# Fitting a minibinder to a 2Fe-2S ferredoxin

How does a small helical protein grip a surface that mixes acidic side chains, cysteines and hydrophobic groups across a helix and its neighboring loops? This site on a 2Fe-2S ferredoxin from Hyphomicrobiales poses that problem, since covering nonpolar atoms can also strip water from the polar groups beside them.

Target sequence: MTRLIVTAGDGTRHEVEAADGLSLMEALRPLDIGIAGECEGSAACASCHVWVADAWIARLPEPEDAEADMLDCAFNTRAGSRLSCQLRVGPELEGLEVTVPHA

Starting binder, 94 residues: SRLWREAEEAFREDMRFIRKHAGLKEEVDRVVRLFRSRGALREVYEETEKLHVEAYKRLVALGSKYADELIKAFIKVMKLIKKLVLEEERAAAQ

All structures and outcomes here come from computer prediction, and none has been measured in an experiment. Each set of changes is made to the working design, the best binder so far, and is kept only if predicted to improve on it.

## L41->V + V44->A + K65->D

Binder L41 and V44 in helix 3, and K65 in a loop, make no lasting contact with the target. Does replacing them undermine what the starting design does well?

No, predicted binding keeps pace. The replacements also stay clear of the target, which probably explains the tie.

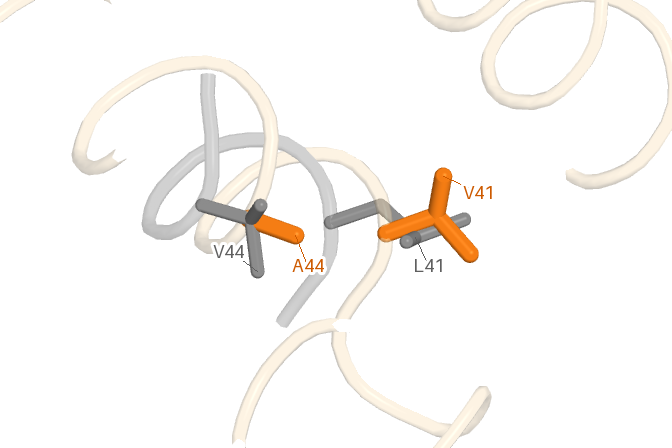
L41->V + V44->A, with old side chains gray and new ones orange; target residues, blue in close-ups, are too distant to appear here. Only one of the repeated predictions is pictured each time, with dashes for its possible hydrogen bonds; the text goes by what most predictions agree on, which may be fewer bonds.

## Y56->W + F74->E + I75->R

Binder Y56 in helix 3 rests on target S42 and A44. In helix 4, F74 meets target M70, and I75 meets target D69, M70 and C73. Is it true that this design and the working design bind about equally?

No, this one is predicted to bind worse. W56 adds target C39 and R75 pairs with target D69, but E74 only grazes the surface, and binder K79 loses its salt bridge to target D72. Putting charges in place of hydrophobic packing may be the cost.

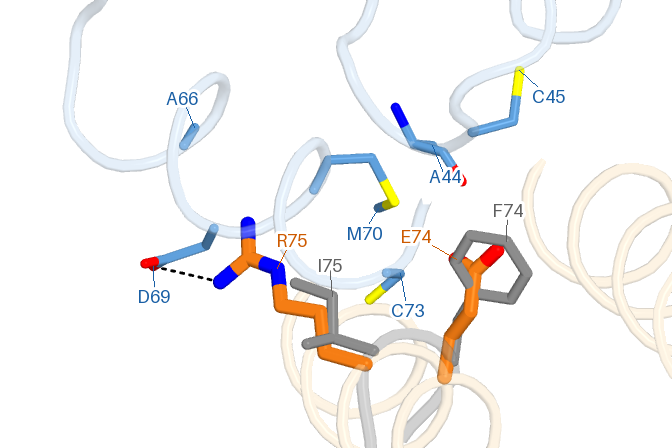
I75->R + F74->E near target A44, D69, M70 and C73.

## Y45->F + I75->R + M78->Y

Binder Y45 in helix 3 hydrogen-bonds to the backbone of target C73 and leans on target F75. Binder I75 and M78 both touch that cysteine. Which way do these changes push binding?

Sharply downward in the prediction. No reliable bound arrangement emerges, so the new contacts are unknown. Losing the hydroxyl at 45 while crowding the cysteine could be responsible.

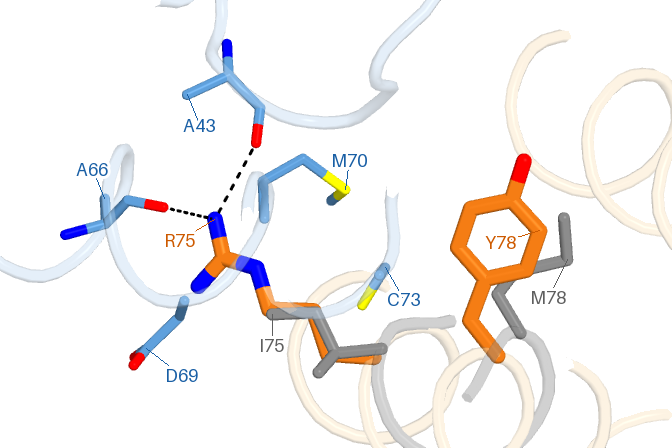
I75->R + M78->Y with target D69, M70 and C73.

## I75->F + V85->I

Binder I75 sits against the target's helix, while V85, farther along helix 4, meets target F75. Does enlarging both undermine the working design?

Yes, modelled binding weakens. I85 keeps its contact, and the new phenylalanine adds target A66 to the old partners. The contacts do not explain the loss, though the ring may fit awkwardly.

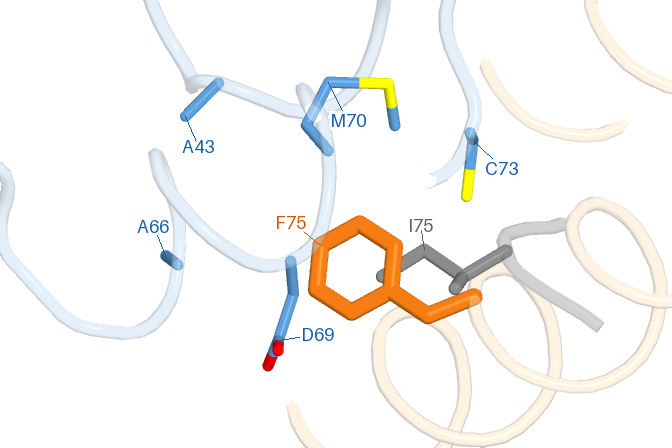
I75->F beside target A66, D69, M70 and C73.

## Y56->S + I75->M

Binder Y56 covers target S42 and A44, and I75 lies against target D69, M70 and C73. True or false: binding stays about equal after these changes?

False; it is expected to weaken. M75 keeps the same partners, but S56 makes no steady contact and binder K79 loses its salt bridge. Serine is probably too small to cover the target loop as a ring does.

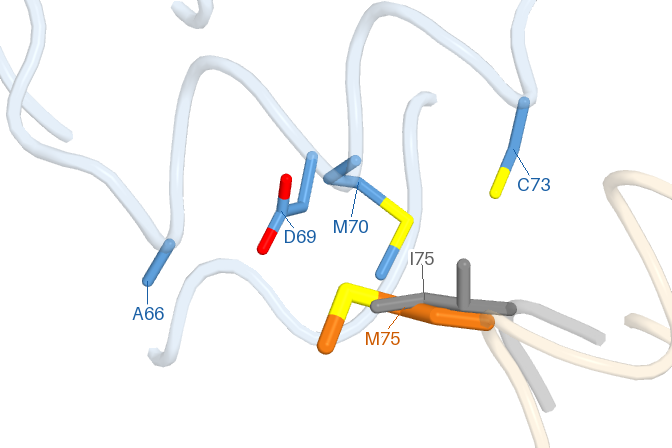
I75->M among target A66, D69, M70 and C73.

## K79->G + K82->N

In helix 4, binder K79 forms a salt bridge with target D72. Binder K82 hydrogen-bonds to the backbone of target D72 and A74 and lies along target C73, A74 and F75. Where does shortening both send binding?

Downward, as modelled. G79 merely brushes target C73, and N82 retains only target F75. Asparagine probably cannot reach the backbone oxygens that lysine does.

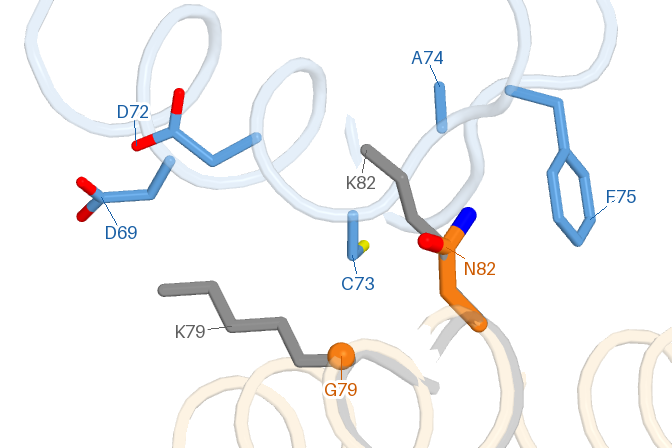
K79->G + K82->N opposite target D72, C73, A74 and F75.

## K79->H + K82->F

The same binder lysines supply the salt bridge to target D72 and the backbone hydrogen bonds nearby. Does exchanging them for rings undermine the interface?

Yes, predicted binding falls. H79 touches target D72 and C73, and F82 preserves the lysine's packing, but those polar bonds disappear and binder I75 loses contacts. Packing alone seems insufficient at 82.

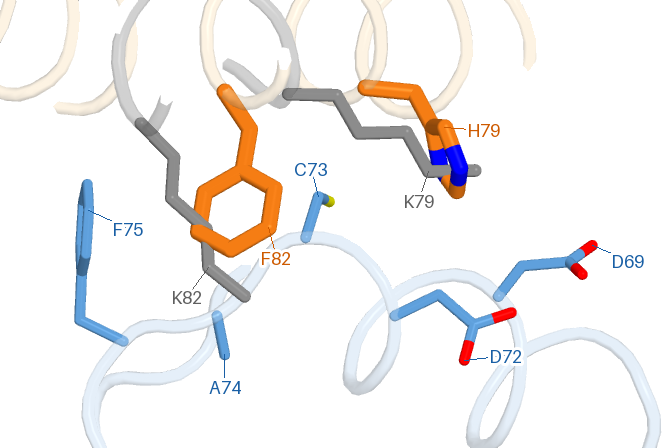
K79->H + K82->F facing target D72, C73, A74 and F75.

## E49->Q + I75->N + M78->F

Binder E49 in helix 3 skims target C45, A46 and S47, while I75 and M78 press against the target's helix. Does this design bind about as well as the working design?

No, it is computed to bind worse. Q49 remains marginal and F78 still meets target C73, but N75 gives up target D69 and M70. A polar amide may be a poor substitute for isoleucine's hydrocarbon there.

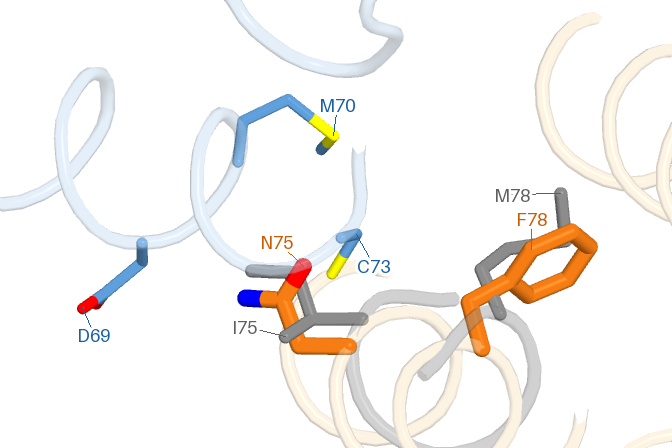
I75->N + M78->F beside target D69, M70 and C73.

## Y45->W + K79->M

Binder Y45 bonds to the backbone of target C73, and K79 pairs with target D72. In which direction do these replacements move binding?

Neither; the prediction stays about level. W45 keeps the hydrogen bond and touches target A74 and F75, while uncharged M79 rests on target D72 and C73. Tryptophan's ring NH apparently stands in for the hydroxyl, and the salt bridge looks replaceable.

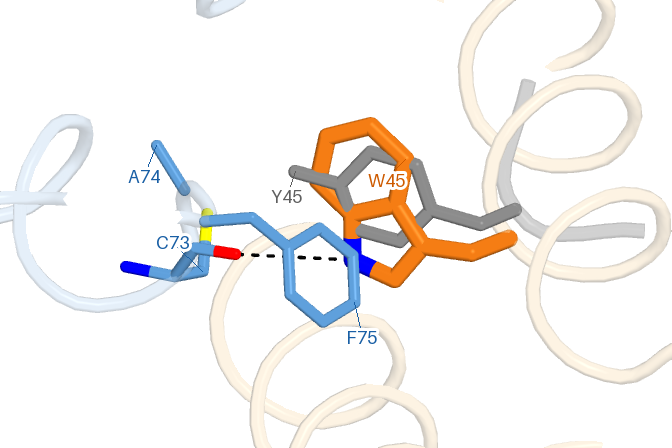
Y45->W against target C73, A74 and F75.

## Y45->I + E49->A + I71->L

Binder Y45 holds the backbone of target C73, E49 hardly reaches the target, and I71 in helix 4 touches target A44. Do these changes undermine the working design?

Yes, expected binding drops. L71 keeps its partner and A49 has none. I45 still meets target F75, but its side chain cannot hydrogen-bond, a likely source of the loss.

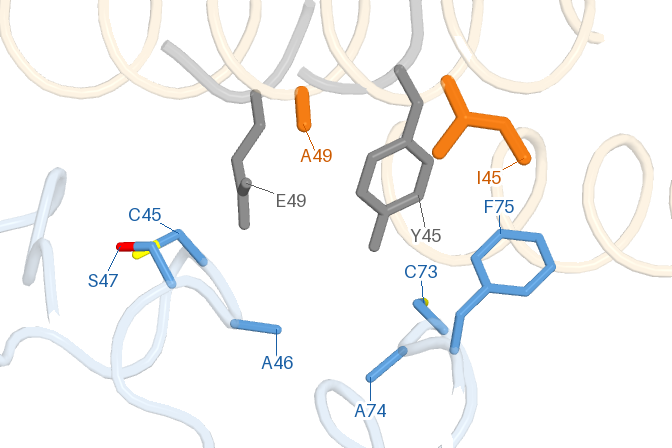
Y45->I + E49->A near target C45, A46, C73 and F75.

## K57->I + I71->M + K79->I

Binder K57 in helix 3 hydrogen-bonds to the backbone of target E38, I71 touches target A44, and K79 pairs with target D72. True or false: this design binds about as well as the working design?

True, according to the prediction. I57 loses contact, M71 keeps its partner, and I79 lies against target D72 and C73. Neither lysine's polar bond seems essential, though new packing may compensate.

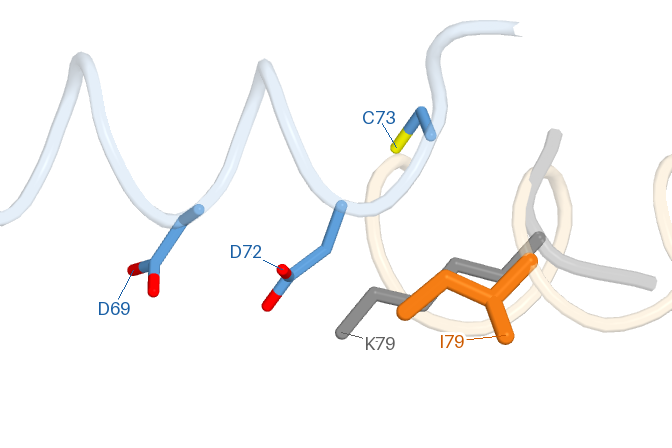
K79->I beside target D69, D72 and C73.

## R42->P + E49->K + Y56->F

In helix 3, binder R42 touches target F75, E49 skims the surface, and Y56 covers target S42 and A44. Which way do these changes push binding?

Nowhere much, as computed. P42 loses its contact, K49 gains a salt bridge to target E38, and F56 keeps both partners. The ring at 56 probably matters more than its hydroxyl.

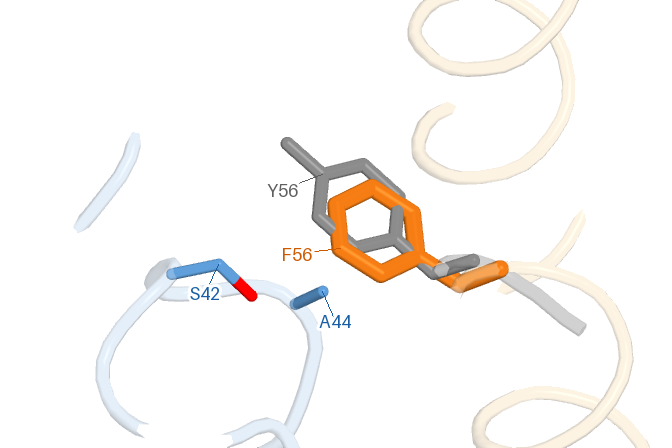
Y56->F over target S42 and A44.

## Y45->I + E49->N + K57->H

Binder Y45 and K57 bond to the backbone of target C73 and E38, respectively, while E49 makes only glancing contact. Does replacing them undermine binding?

Yes, in the model it does. N49 and H57 both hydrogen-bond to target E38, and H57 adds target C39. I45 again lacks the bond to target C73, strengthening the suspicion that this bond matters.

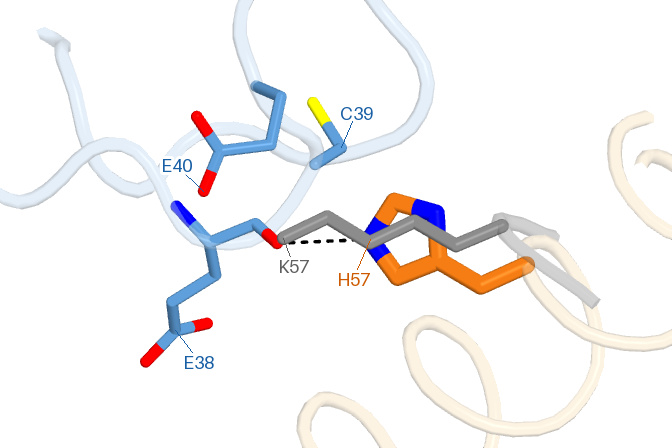
K57->H next to target E38, C39 and E40.

## E49->I + Y56->D + K82->I

Binder E49 is peripheral, Y56 covers target S42 and A44, and K82 bonds to the backbone of target D72 and A74. Is it true that binding stays about equal?

No, it is predicted to be far worse, and the binder cannot be placed with confidence. Removing both the ring at 56 and the amine at 82 plausibly loosens separate parts of the interface at once.

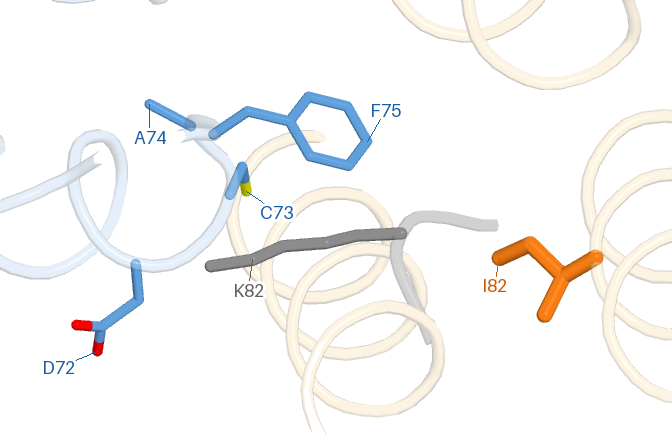
K82->I, laid onto the working design's pose, with target D72, C73, A74 and F75.

## Y45->H + V53->I + I75->V

Binder Y45 bonds to target C73, V53 in helix 3 touches target E38 and C45, and I75 meets target D69, M70 and C73. Where do these changes take binding?

Upward in the prediction, and this becomes the working design. H45 preserves the backbone bond, I53 keeps both partners, and V75 releases target M70. Binder K79 gains a salt bridge to target D69. Fuller packing at 53 or less bulk at 75 may help, but their effects cannot be separated.

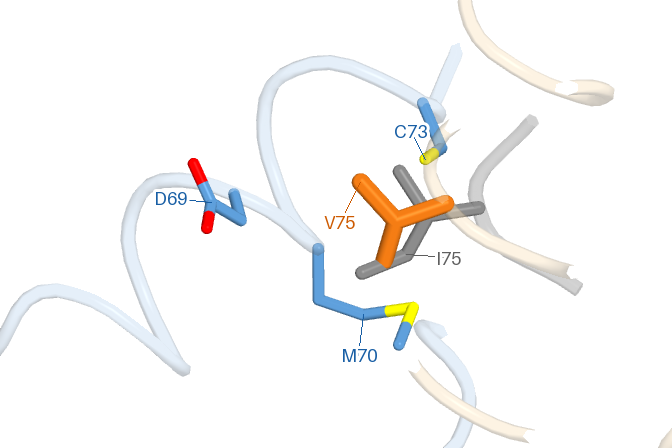
I75->V beside target D69, M70 and C73.

## Y56->N + F74->S + L86->F

Binder Y56 covers the loop around target A44, F74 touches target M70, and L86 in helix 4 meets target F75. Do these changes undermine the new working design?

Yes, computed binding declines. F86 keeps its contact, but N56 only brushes the loop and S74 loses hold of the target. Small polar residues probably leave gaps where the rings sat.

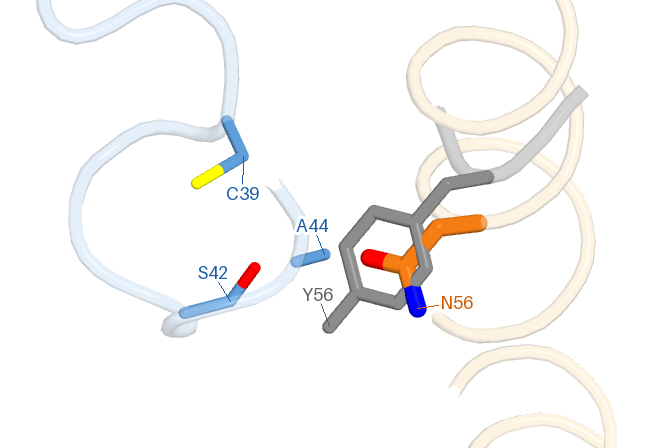
Y56->N near target C39, S42 and A44.

## D14->L + K57->R

Binder D14 in helix 1 has no steady target contact, and K57 bonds to the backbone of target E38. True or false: changing them leaves binding about equal?

False; predicted binding improves, and both changes carry forward. R57 keeps the bond and also lies against target E38, while binder H52 gains a hydrogen bond to the backbone of target A44. These additions may explain the gain, although L14, still without contact, could help by stabilizing the binder's fold.

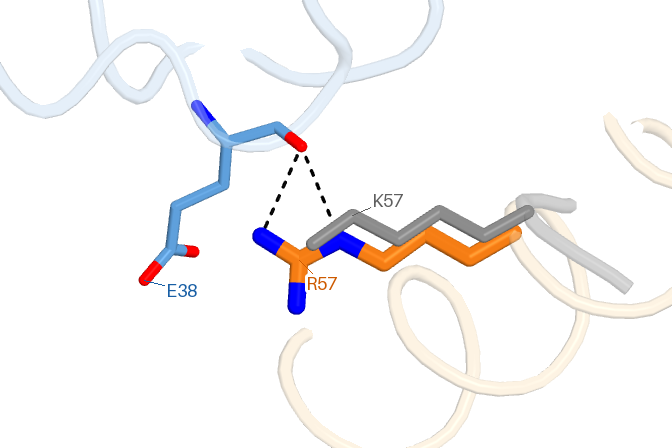
K57->R alongside target E38.

## K25->P + H52->Y + I71->V

Binder K25 in helix 2 makes no lasting contact, H52 in helix 3 bonds to the backbone of target A44, and I71 touches that alanine. In which direction do these changes move binding?

Upward, as modelled, so all three join the working design. Y52 keeps the bond and adds packing against target A44, perhaps in room freed by V71, which now only grazes the target. P25 makes no contact, and binder Y56 and R57 lose some packing. No single change can be credited.

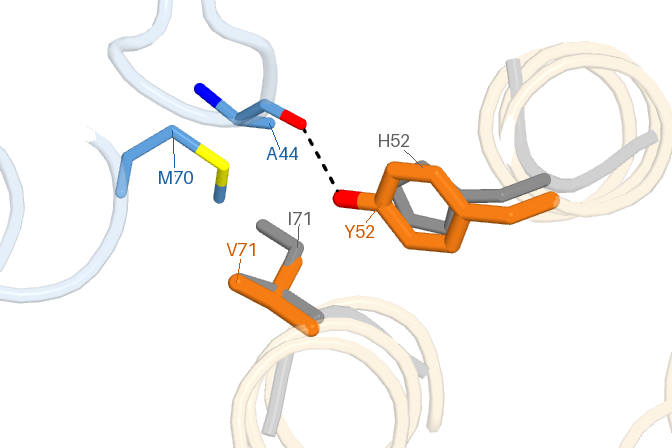
H52->Y + I71->V near target A44 and M70.

## Y56->R + V75->F + L86->V

Binder Y56 now hydrogen-bonds to target S42 and rests on target A44. Binder V75 meets target D69 and C73, while L86 just brushes target F75. Does replacing them undermine the working design?

Yes, predicted binding falls steeply. R56 keeps only target A44, and V86 loses contact. The new phenylalanine adds target M70, but binder K79 loses its salt bridges to target D69 and D72. Because K79 was replaceable earlier, their loss may be a symptom of a poorer overall fit.

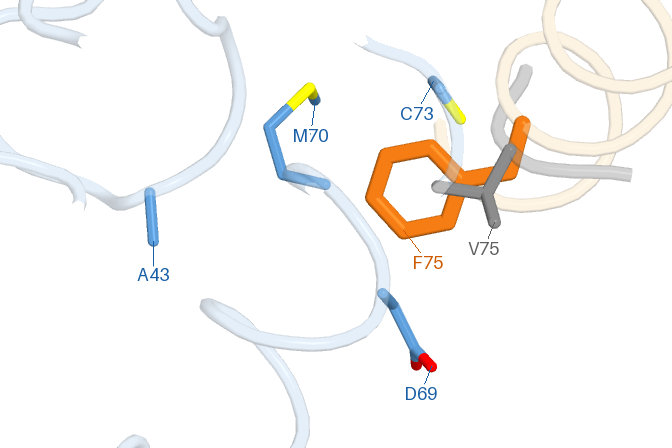
V75->F among target A43, D69, M70 and C73.

## The resulting binder

The best design carries D14->L + K25->P + Y45->H + H52->Y + V53->I + K57->R + I71->V + I75->V. It is predicted to bind far better than the start, with a confidently modelled interface.

Final sequence: SRLWREAEEAFRELMRFIRKHAGLPEEVDRVVRLFRSRGALREVHEETEKLYIEAYRRLVALGSKYADELVKAFVKVMKLIKKLVLEEERAAAQ

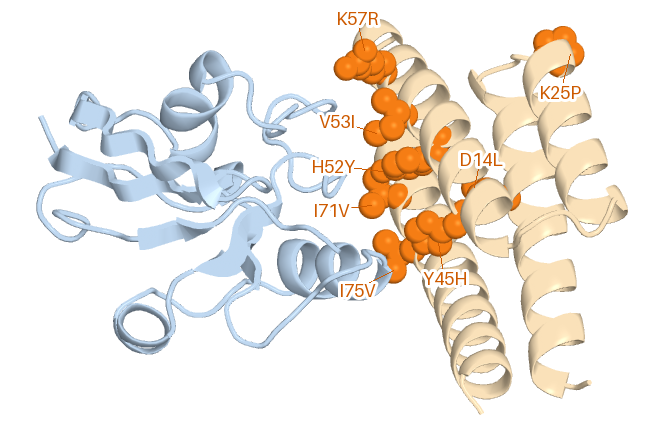
The final complex, with the target pale blue, the binder pale orange and side chains that differ from the start as orange spheres.

## What does this target want from a binder?

The predictions favor side chains that hydrogen-bond to the target's backbone while packing beside it. Because changes came in groups, each preference is an inference. Binder position 45 suits a ring that can donate a hydrogen bond to target C73, whether histidine, tyrosine or tryptophan. Position 82 suits lysine, which reaches target D72 and A74. Binder Y52 and R57, both from improved designs, extend the backbone bonding to target A44 and E38, although the bond from 57 appears dispensable.

Around these bonds, the predictions favor well-sized hydrophobic groups on the binder: tyrosine or phenylalanine at 56, isoleucine at 53, F74 against target M70, valine or isoleucine at 75, and M78 against target C73. Binder K79 complements target D69 and D72, but methionine and isoleucine seem tolerated there.

The choices to avoid are those that accompany weaker predicted binding: removing the hydrogen-bond donor at 45 or 82, putting small polar or charged residues at 56 or 74, and making position 75 longer, bulkier or polar.